# Mutating a nanobody against a DUF4326 domain-containing protein

The starting design was a 126-residue nanobody (VHH) that set all three CDR loops against a mostly helical patch of its target, a DUF4326 domain-containing protein from Pseudomonadota.

Target: MTAPVRLQLSRRRGFDLQAHSRSLNGLAAVVVARPGRWGNPFRIGVDGDRATCVARFAARLEAQPHALDLTVLRGRNLACWCSLDGPCHADVLLARANA

Starting nanobody: EVQLLESGGGLVQPGGSLRLSCAASGFFLSFSTMSWVRQAPGKGPEWVSGISAFSGNTYYADSVQGRFTISRDNSKNTLYLQMNSLRAEDTAVYYCARLEPSDNLTKFEEGSILSRGQGTLVTVSS

Predicted structure:
Amino acid sequence: MTAPVRLQLSRRRGFDLQAHSRSLNGLAAVVVARPGRWGNPFRIGVDGDRATCVARFAARLEAQPHALDLTVLRGRNLACWCSLDGPCHADVLLARANA
Amino acid sequence: EVQLLESGGGLVQPGGSLRLSCAASGFFLSFSTMSWVRQAPGKGPEWVSGISAFSGNTYYADSVQGRFTISRDNSKNTLYLQMNSLRAEDTAVYYCARLEPSDNLTKFEEGSILSRGQGTLVTVSS
Repeated sequence: MTAPVRLQLSRRRGFDLQAHSRSLNGLAAVVVARPGRWGNPFRIGVDGDRATCVARFAARLEAQPHALDLTVLRGRNLACWCSLDGPCHADVLLARANA
Repeated sequence: EVQLLESGGGLVQPGGSLRLSCAASGFFLSFSTMSWVRQAPGKGPEWVSGISAFSGNTYYADSVQGRFTISRDNSKNTLYLQMNSLRAEDTAVYYCARLEPSDNLTKFEEGSILSRGQGTLVTVSS
């Protein structure tokens, strides 16, 4: 049993997301960054700082549980551009998809 | 179905200690700004303490600073309030509250309460 984790995307030459993901814990990855369907619609600087935008994403998803089909994310690592040392909407998606 | 269930209240002598718990379901505490609010008999609600989303920075009302400690255990989705050196004026019903996200509020008493529980009674009496 392996817990899915958040991954950071890289523009570095040679970066292979799926290879990176599987080397960490054997799981495949899904990109949840904008402009995709799982992207955070709250924009830093417009809708608050980074933490507030992630908190607003969490609250929106709680209020509208059918807006996104999270079952396809279960058991998958989730990748976004956000640095791993701060909050990301991918953390919210991980928690809810694997709950 | 957001739920907040407070427990741990009771009768305690002045100078004593109690630990309040708030079990949360329907949302993740780590993604929320949480607070404790109390209401003494015949008085309006008073903000006691808060903890920020993610980083977990803690804030306290002057009346409880140094005596109360707010904390959370994200693995149990539970918020706590450790109350030490209790005084008669701490007698109140204590509520666990989830607040609206905001980066421009430095005090939790001005935020909107999104959810709160039924409360737990703390009585401090000799």

All the structures and binding outcomes here were computed, and none was measured. Residues are numbered sequentially along each chain, not by an antibody scheme.

In the binder's CDR1, F27 lay against target E62, F28 against A95 and R96, and F31 among A58, D91, V92 and A95. From CDR2, F54 covered target A51, V54, A55 and P87. In CDR3, R98 formed a salt bridge with target E62, and P101 rested on A55 and R56. Binder D103 hydrogen-bonded to the backbone of target D49, which brought their negative charges close together.

## Round 1: F28V and F54I

Versus the starting design, the F28V/F54I variant was predicted to be the weaker binder. It had no reliable pose, so only the old contacts can be read: F28 on target A95 and R96, and F54 on the nonpolar patch around A51. Both flat rings became smaller, beta-branched side chains, which may have covered those surfaces less well. The start remained the current lead.

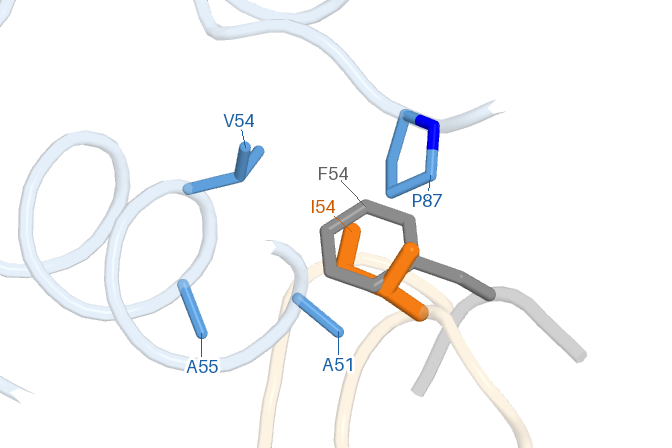
F54I beside target A51, V54, A55 and P87, with the old side chain gray, the new one orange and target residues blue. Here and below, any dashes link polar atoms that lie close in one sampled model; some don't hold up in repeat predictions, and the text doesn't count them.

## Round 2: G26D and F31R

What G26D and F31R produced was far weaker predicted binding, with no dependable placement on the target. F31 had occupied a largely nonpolar site, where arginine's charge would be costly to bury even with target D91 nearby. G26 had only grazed target E62 and R96, and an aspartate there may have been repelled by E62.

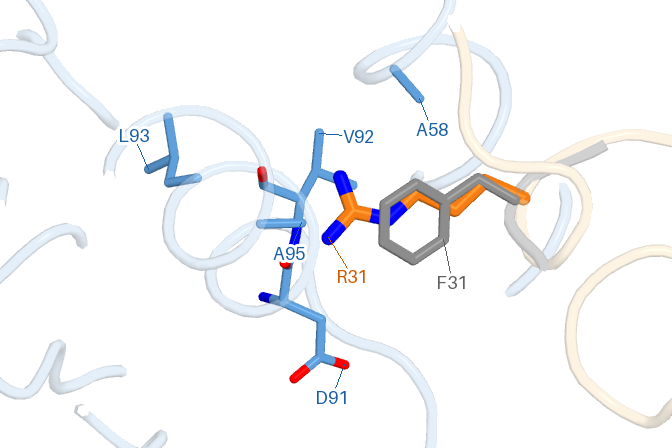
F31R, laid onto the earlier design's pose, with target A58, D91, V92, L93 and A95.

## Round 3: F54S and S102G

With F54S and S102G introduced, the computed verdict was severe impairment. The pose became uncertain, but a small, polar serine presumably could not replace the ring on target A51, V54, A55 and P87. S102 had merely brushed target T52, though glycine could also have loosened CDR3.

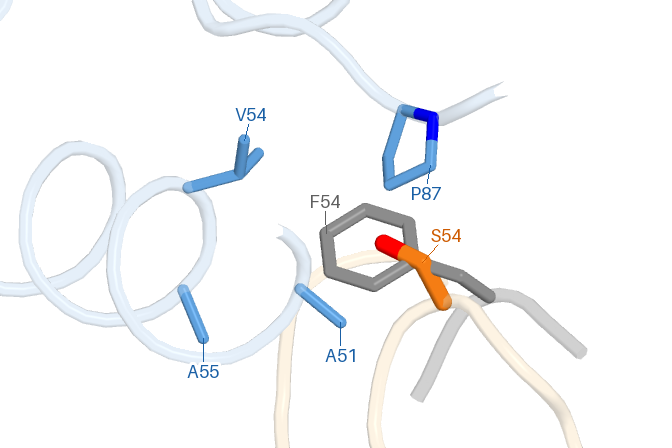
F54S with target A51, V54, A55 and P87.

## Round 4: T33V, F54L and L105I

T33V, F54L and L105I were predicted to make the nanobody a much tighter binder, and this variant became the current lead. L54 kept target A51, V54 and P87 while giving up A55. Binder positions 33 and 105 had no steady contact before or after. Elsewhere, backbone hydrogen bonds appeared from binder P101 to target R56 and from binder S102 to target T52.

A smaller hydrophobe at 54 may have let CDR3 settle closer, or the other mutations may have shaped the loops from within. None of the three can be credited alone.

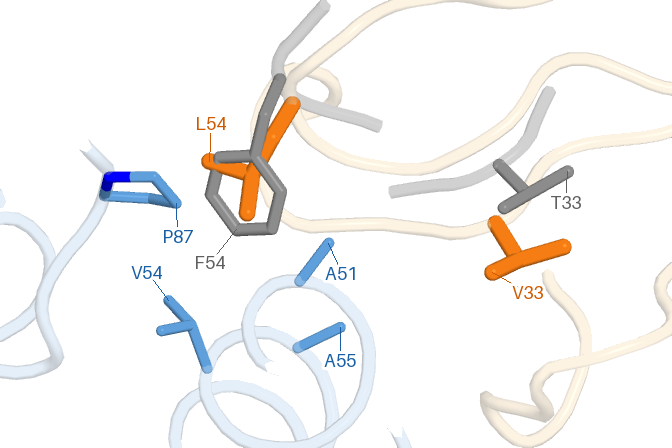
F54L and T33V, shown with target A51, V54, A55 and P87.

## Round 5: A53F, L54I and R98N

Against the current lead, the A53F/L54I/R98N variant was modelled as by far the weaker binder. No trustworthy pose emerged. Neutral asparagine could not keep R98's salt bridge to target E62, and phenylalanine may have been too large where A53 had skimmed target A51 and A55. Isoleucine also moved the branch point of the side chain that had fitted against target A51, V54 and P87.

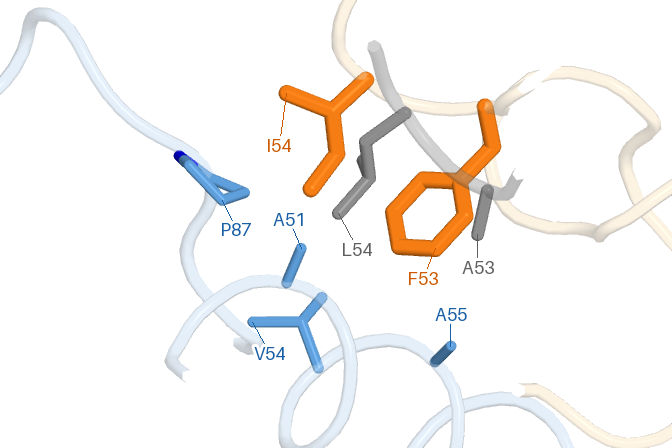
L54I and A53F near target A51, V54, A55 and P87.

## Round 6: G26A, F27G and F31Y

G26A, F27G and F31Y gave much weaker computed binding and left the pose unresolved. F27G removed the ring lying on target E62, which G26 had only just reached. F31Y looks conservative, but it added a hydroxyl that may have lacked a partner among target A58, V92 and A95.

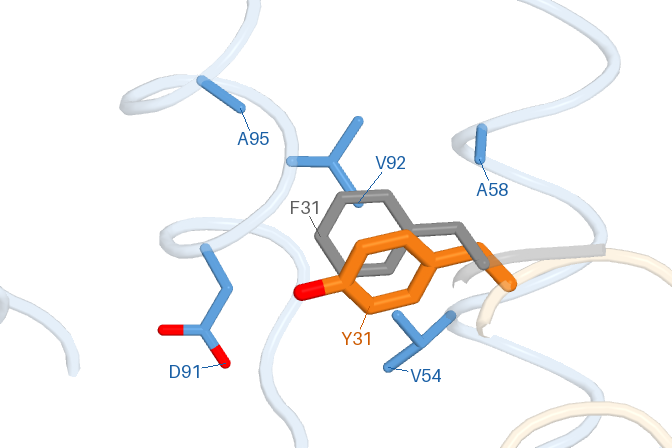
F31Y with target V54, A58, D91, V92 and A95.

## Round 7: S102L and L114E

For S102L with L114E, the prediction was a heavy loss of binding, and the nanobody could not be placed reliably. S102 had made a backbone hydrogen bond to target T52. Such a bond does not require serine, but it does require a close approach, which leucine may have blocked. L114E put a charge where leucine had lightly touched target A59.

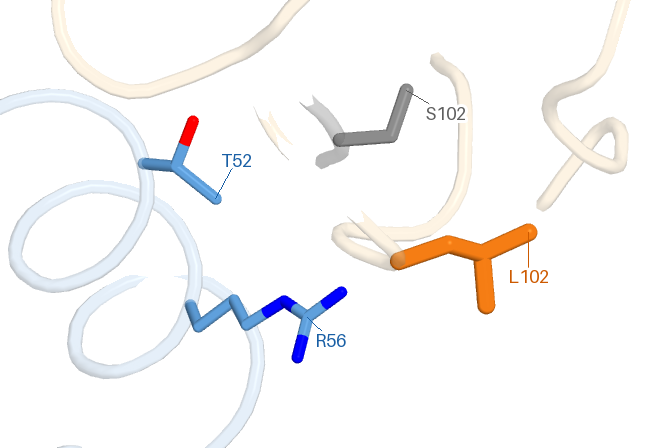
S102L, laid onto the earlier design's pose, with target T52 and R56.

## Round 8: S30R, L54F and S55D

S30R, L54F and S55D left predicted binding about level with the current lead, and they were not kept. R30 just reached target D91, where serine had made no steady contact. F54 regained target A55, position 55 of the binder stayed off the target, and binder D103 gained packing against D49. Either these added contacts were worth little, or gains and losses cancelled.

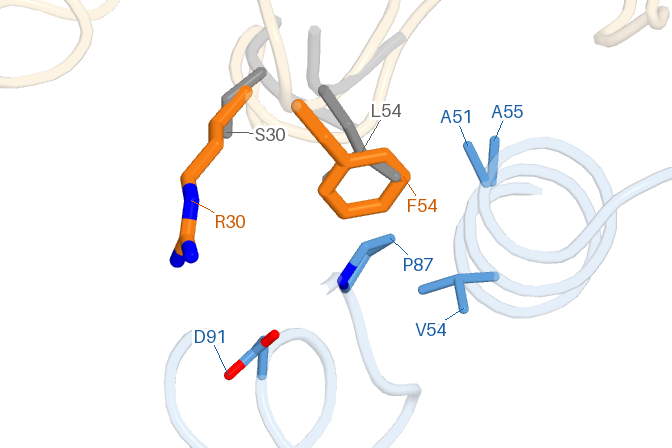
L54F and S30R with target A51, V54, A55, P87 and D91.

## Round 9: F31V, A53L and D103S

Compared with the current lead, the F31V/A53L/D103S variant was expected to bind far more weakly, and its pose was unclear. D103 had packed against target G48 and hydrogen-bonded to T52 and the D49 backbone. Serine removed the like-charge pairing with D49 but was probably too short to keep those bonds. Valine also offered much less surface than F31, while A53L added bulk beside target A51 and A55.

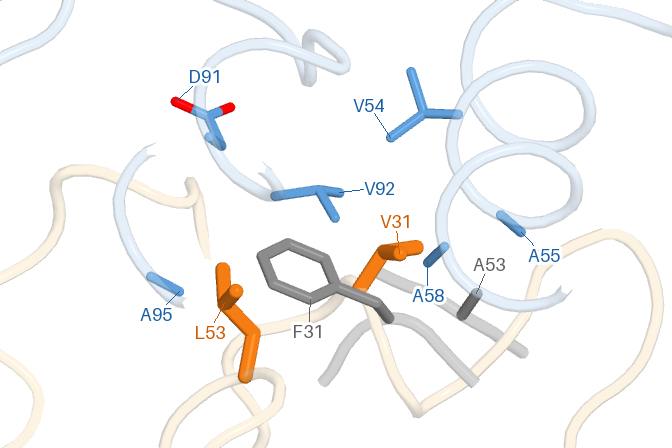
F31V and A53L with target V54, A55, A58, D91, V92 and A95.

## Round 10: G26S and L114F

What G26S and L114F yielded was much weaker modelled binding. S26 grazed target E62 just as glycine had, and F114 lost leucine's faint contact with A59. Such small changes do not explain the drop, though an effect on loop shape is possible.

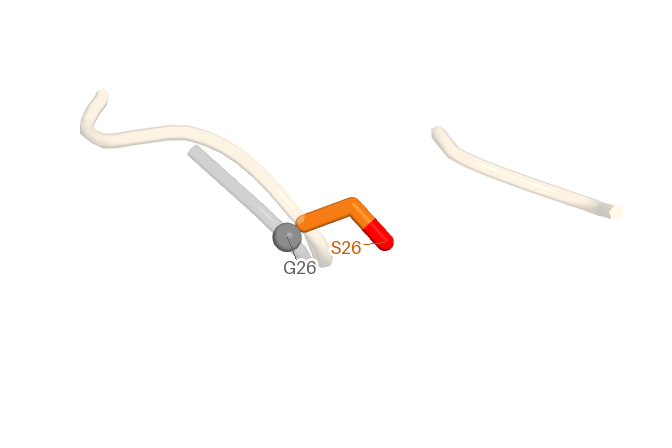
G26S, with no target residue close enough to be drawn.

## Round 11: F28Y, L54I and D103R

Once F28Y, L54I and D103R were in, the computed verdict was a large impairment, without a credible pose. Arginine at 103 might seem a match for target D49, but its length and hydrogen-bonding pattern probably did not suit the spot aspartate had held by G48 and T52. The new hydroxyl near target A95 and R96, or the altered branching at binder position 54, could also have contributed.

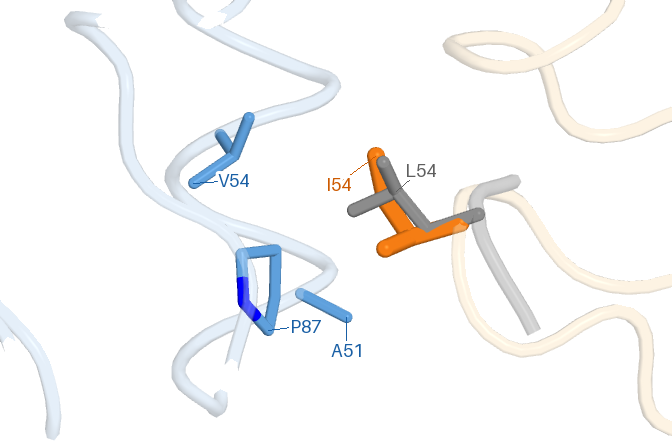
L54I with target A51, V54 and P87.

## Round 12: F28V and F31H

F28V and F31H were predicted to make a far looser binder than the current lead, and no firm pose was found. The two phenylalanines had shared target A95 and together covered the helical surface from D91 to R96. A short valine and a smaller, more polar histidine likely gave up much of that hydrophobic cover.

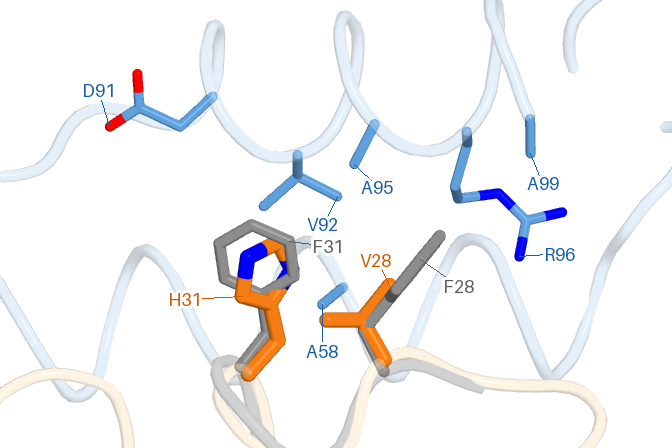
F31H and F28V, laid onto the earlier design's pose, with target A58, D91, V92, A95, R96 and A99.

## Round 13: F31H, L54I and L114I

Next to the current lead, the F31H/L54I/L114I variant was computed to be much the weaker binder, with no settled position. Histidine again brought polarity to the site around target A58 and V92. The isoleucines preserved hydrophobicity but changed shape, where L54 had met target A51, V54 and P87 and L114 had brushed A59. Polarity, shape or both may have been responsible.

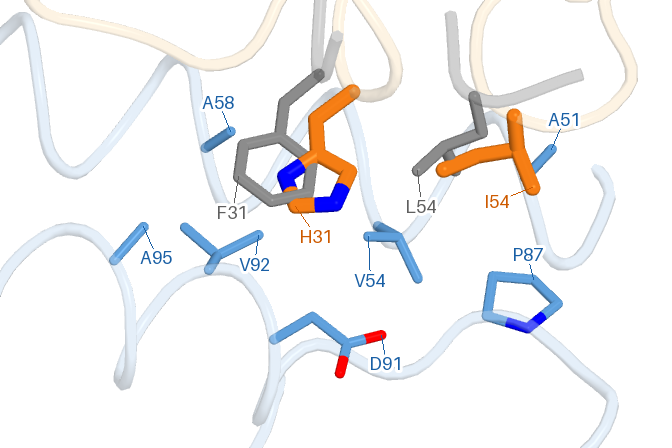
F31H and L54I with target A51, V54, A58, P87, D91, V92 and A95.

## Round 14: S30R and G111S

S30R and G111S produced tighter predicted binding, and the variant became the current lead, retaining the round 4 mutations. Unlike serine, R30 reached the edge of target D91, so charge attraction may have helped. Binder position 111 stayed off the target, although replacing glycine could have steadied CDR3. S30R had also been part of the neutral result in round 8, so its own share is uncertain.

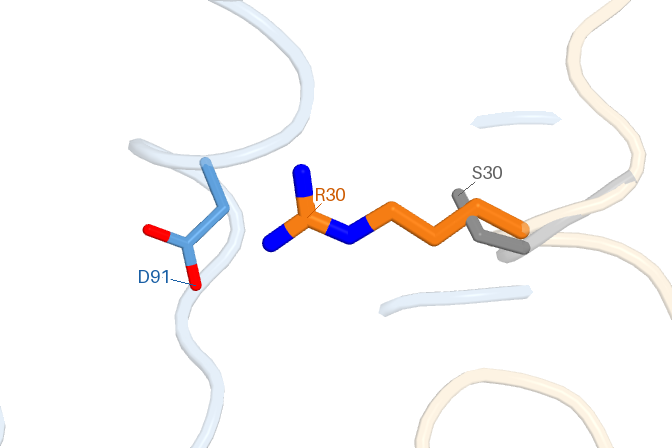
S30R beside target D91.

## Round 15: L29V, L99G and F108Q

With L29V, L99G and F108Q, the modelled result was severely impaired binding. None of these positions had a lasting target contact before or after, so the contacts offer no explanation. Each mutation removed hydrophobic bulk that may have been supporting CDR1 or CDR3.

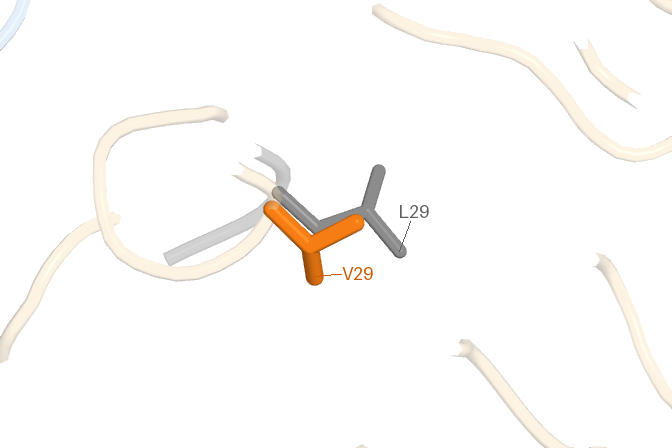
L29V, with no target residue near enough to be drawn.

## Round 16: L54F, S55D and S112D

L54F, S55D and S112D were expected to make the nanobody a looser binder than the current lead. F54 again added target A55 to leucine's contacts, while binder positions 55 and 112 remained without steady contact. Extra negative charge may have been unfavorable near a site carrying D49, E62 and D91, but the contacts do not show a cause.

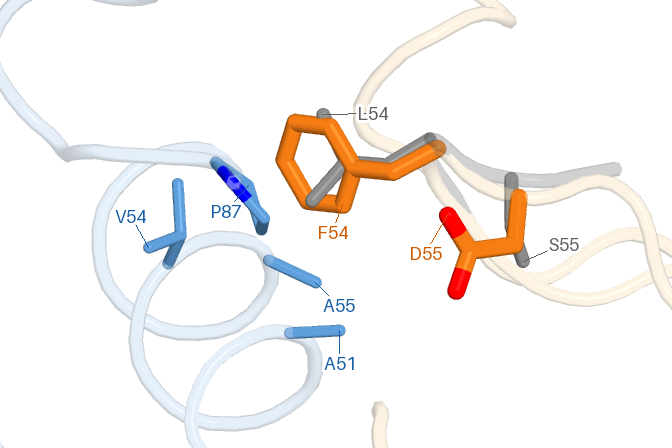
L54F and S55D with target A51, V54, A55 and P87.

## Round 17: F31Y and P101N

Versus the current lead, the F31Y/P101N variant was predicted to bind far more weakly, and it lacked a convincing pose. P101 had rested on target A55 and R56, and asparagine probably sacrificed both that packing and proline's backbone rigidity. Tyrosine once more added a hydroxyl to the ring that had sat by target A58 and V92.

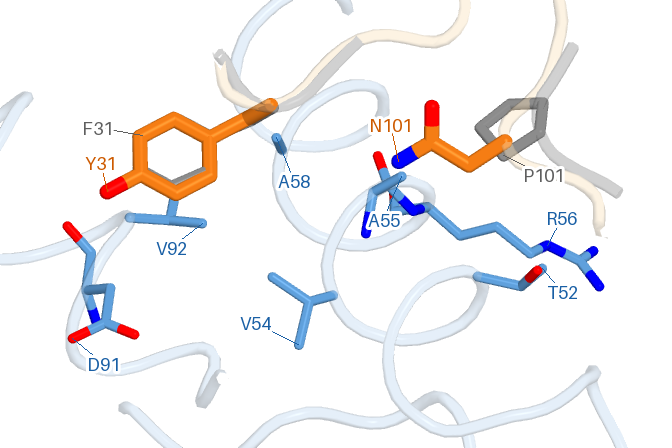
F31Y and P101N, laid onto the earlier design's pose, with target T52, V54, A55, R56, A58, D91 and V92.

## Round 18: L54F, S102E and L114E

What L54F, S102E and L114E gave was far weaker computed binding and an undetermined pose. F54 had been compatible with a defined pose in several designs, which casts suspicion on the glutamates. S102E placed a long, charged side chain where the backbone had bonded to target T52. L114 had no steady target contact in the current lead, so any effect there may have been indirect.

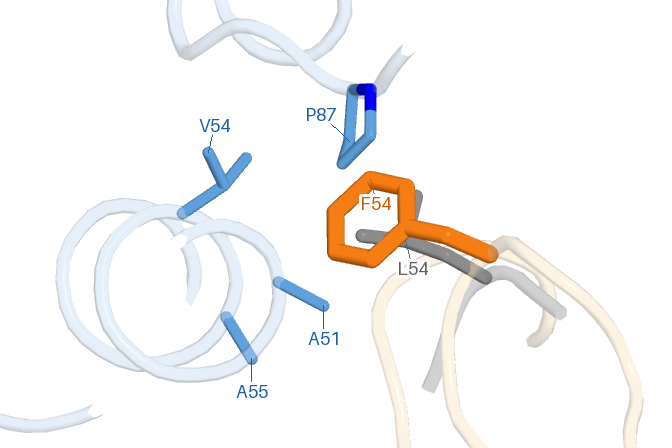
L54F with target A51, V54, A55 and P87.

## The final design: S30R, T33V, F54L, L105I and G111S

The best design overall came from round 14. It was predicted to bind far better than the start, and its interface was modelled with moderate confidence.

Final nanobody: EVQLLESGGGLVQPGGSLRLSCAASGFFLRFSVMSWVRQAPGKGPEWVSGISALSGNTYYADSVQGRFTISRDNSKNTLYLQMNSLRAEDTAVYYCARLEPSDNITKFEESSILSRGQGTLVTVSS

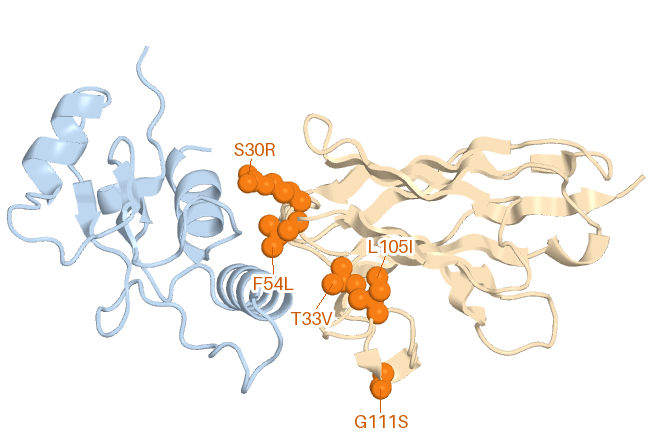
The whole final complex, with the target pale blue, the binder pale orange and side chains that differ from the start as orange spheres.

## What this target wants from a binder

The predictions favored hydrophobic cover for the target's alanine-rich helices: binder F28 on A95 and R96, F31 among A58, D91, V92 and A95, and L54 on A51, V54 and P87, with phenylalanine also workable at 54. At target E62, they favored keeping the ring of F27 and the positive charge of R98. In CDR3, they favored a rigid P101 against target A55 and R56, a small S102 with its backbone bonded to T52, and D103 bonded to T52 and the D49 backbone despite the like charge. An arginine at binder position 30, near target D91, may be a useful extra.

Mutations always came in groups, so the warnings are inferences. The predictions disfavored every variant that replaced F28 or F31, put isoleucine or serine at binder position 54, enlarged A53 or S102, or altered G26, D103 or L114. They also argued against stripping hydrophobic bulk from loop residues just because those residues do not touch the target.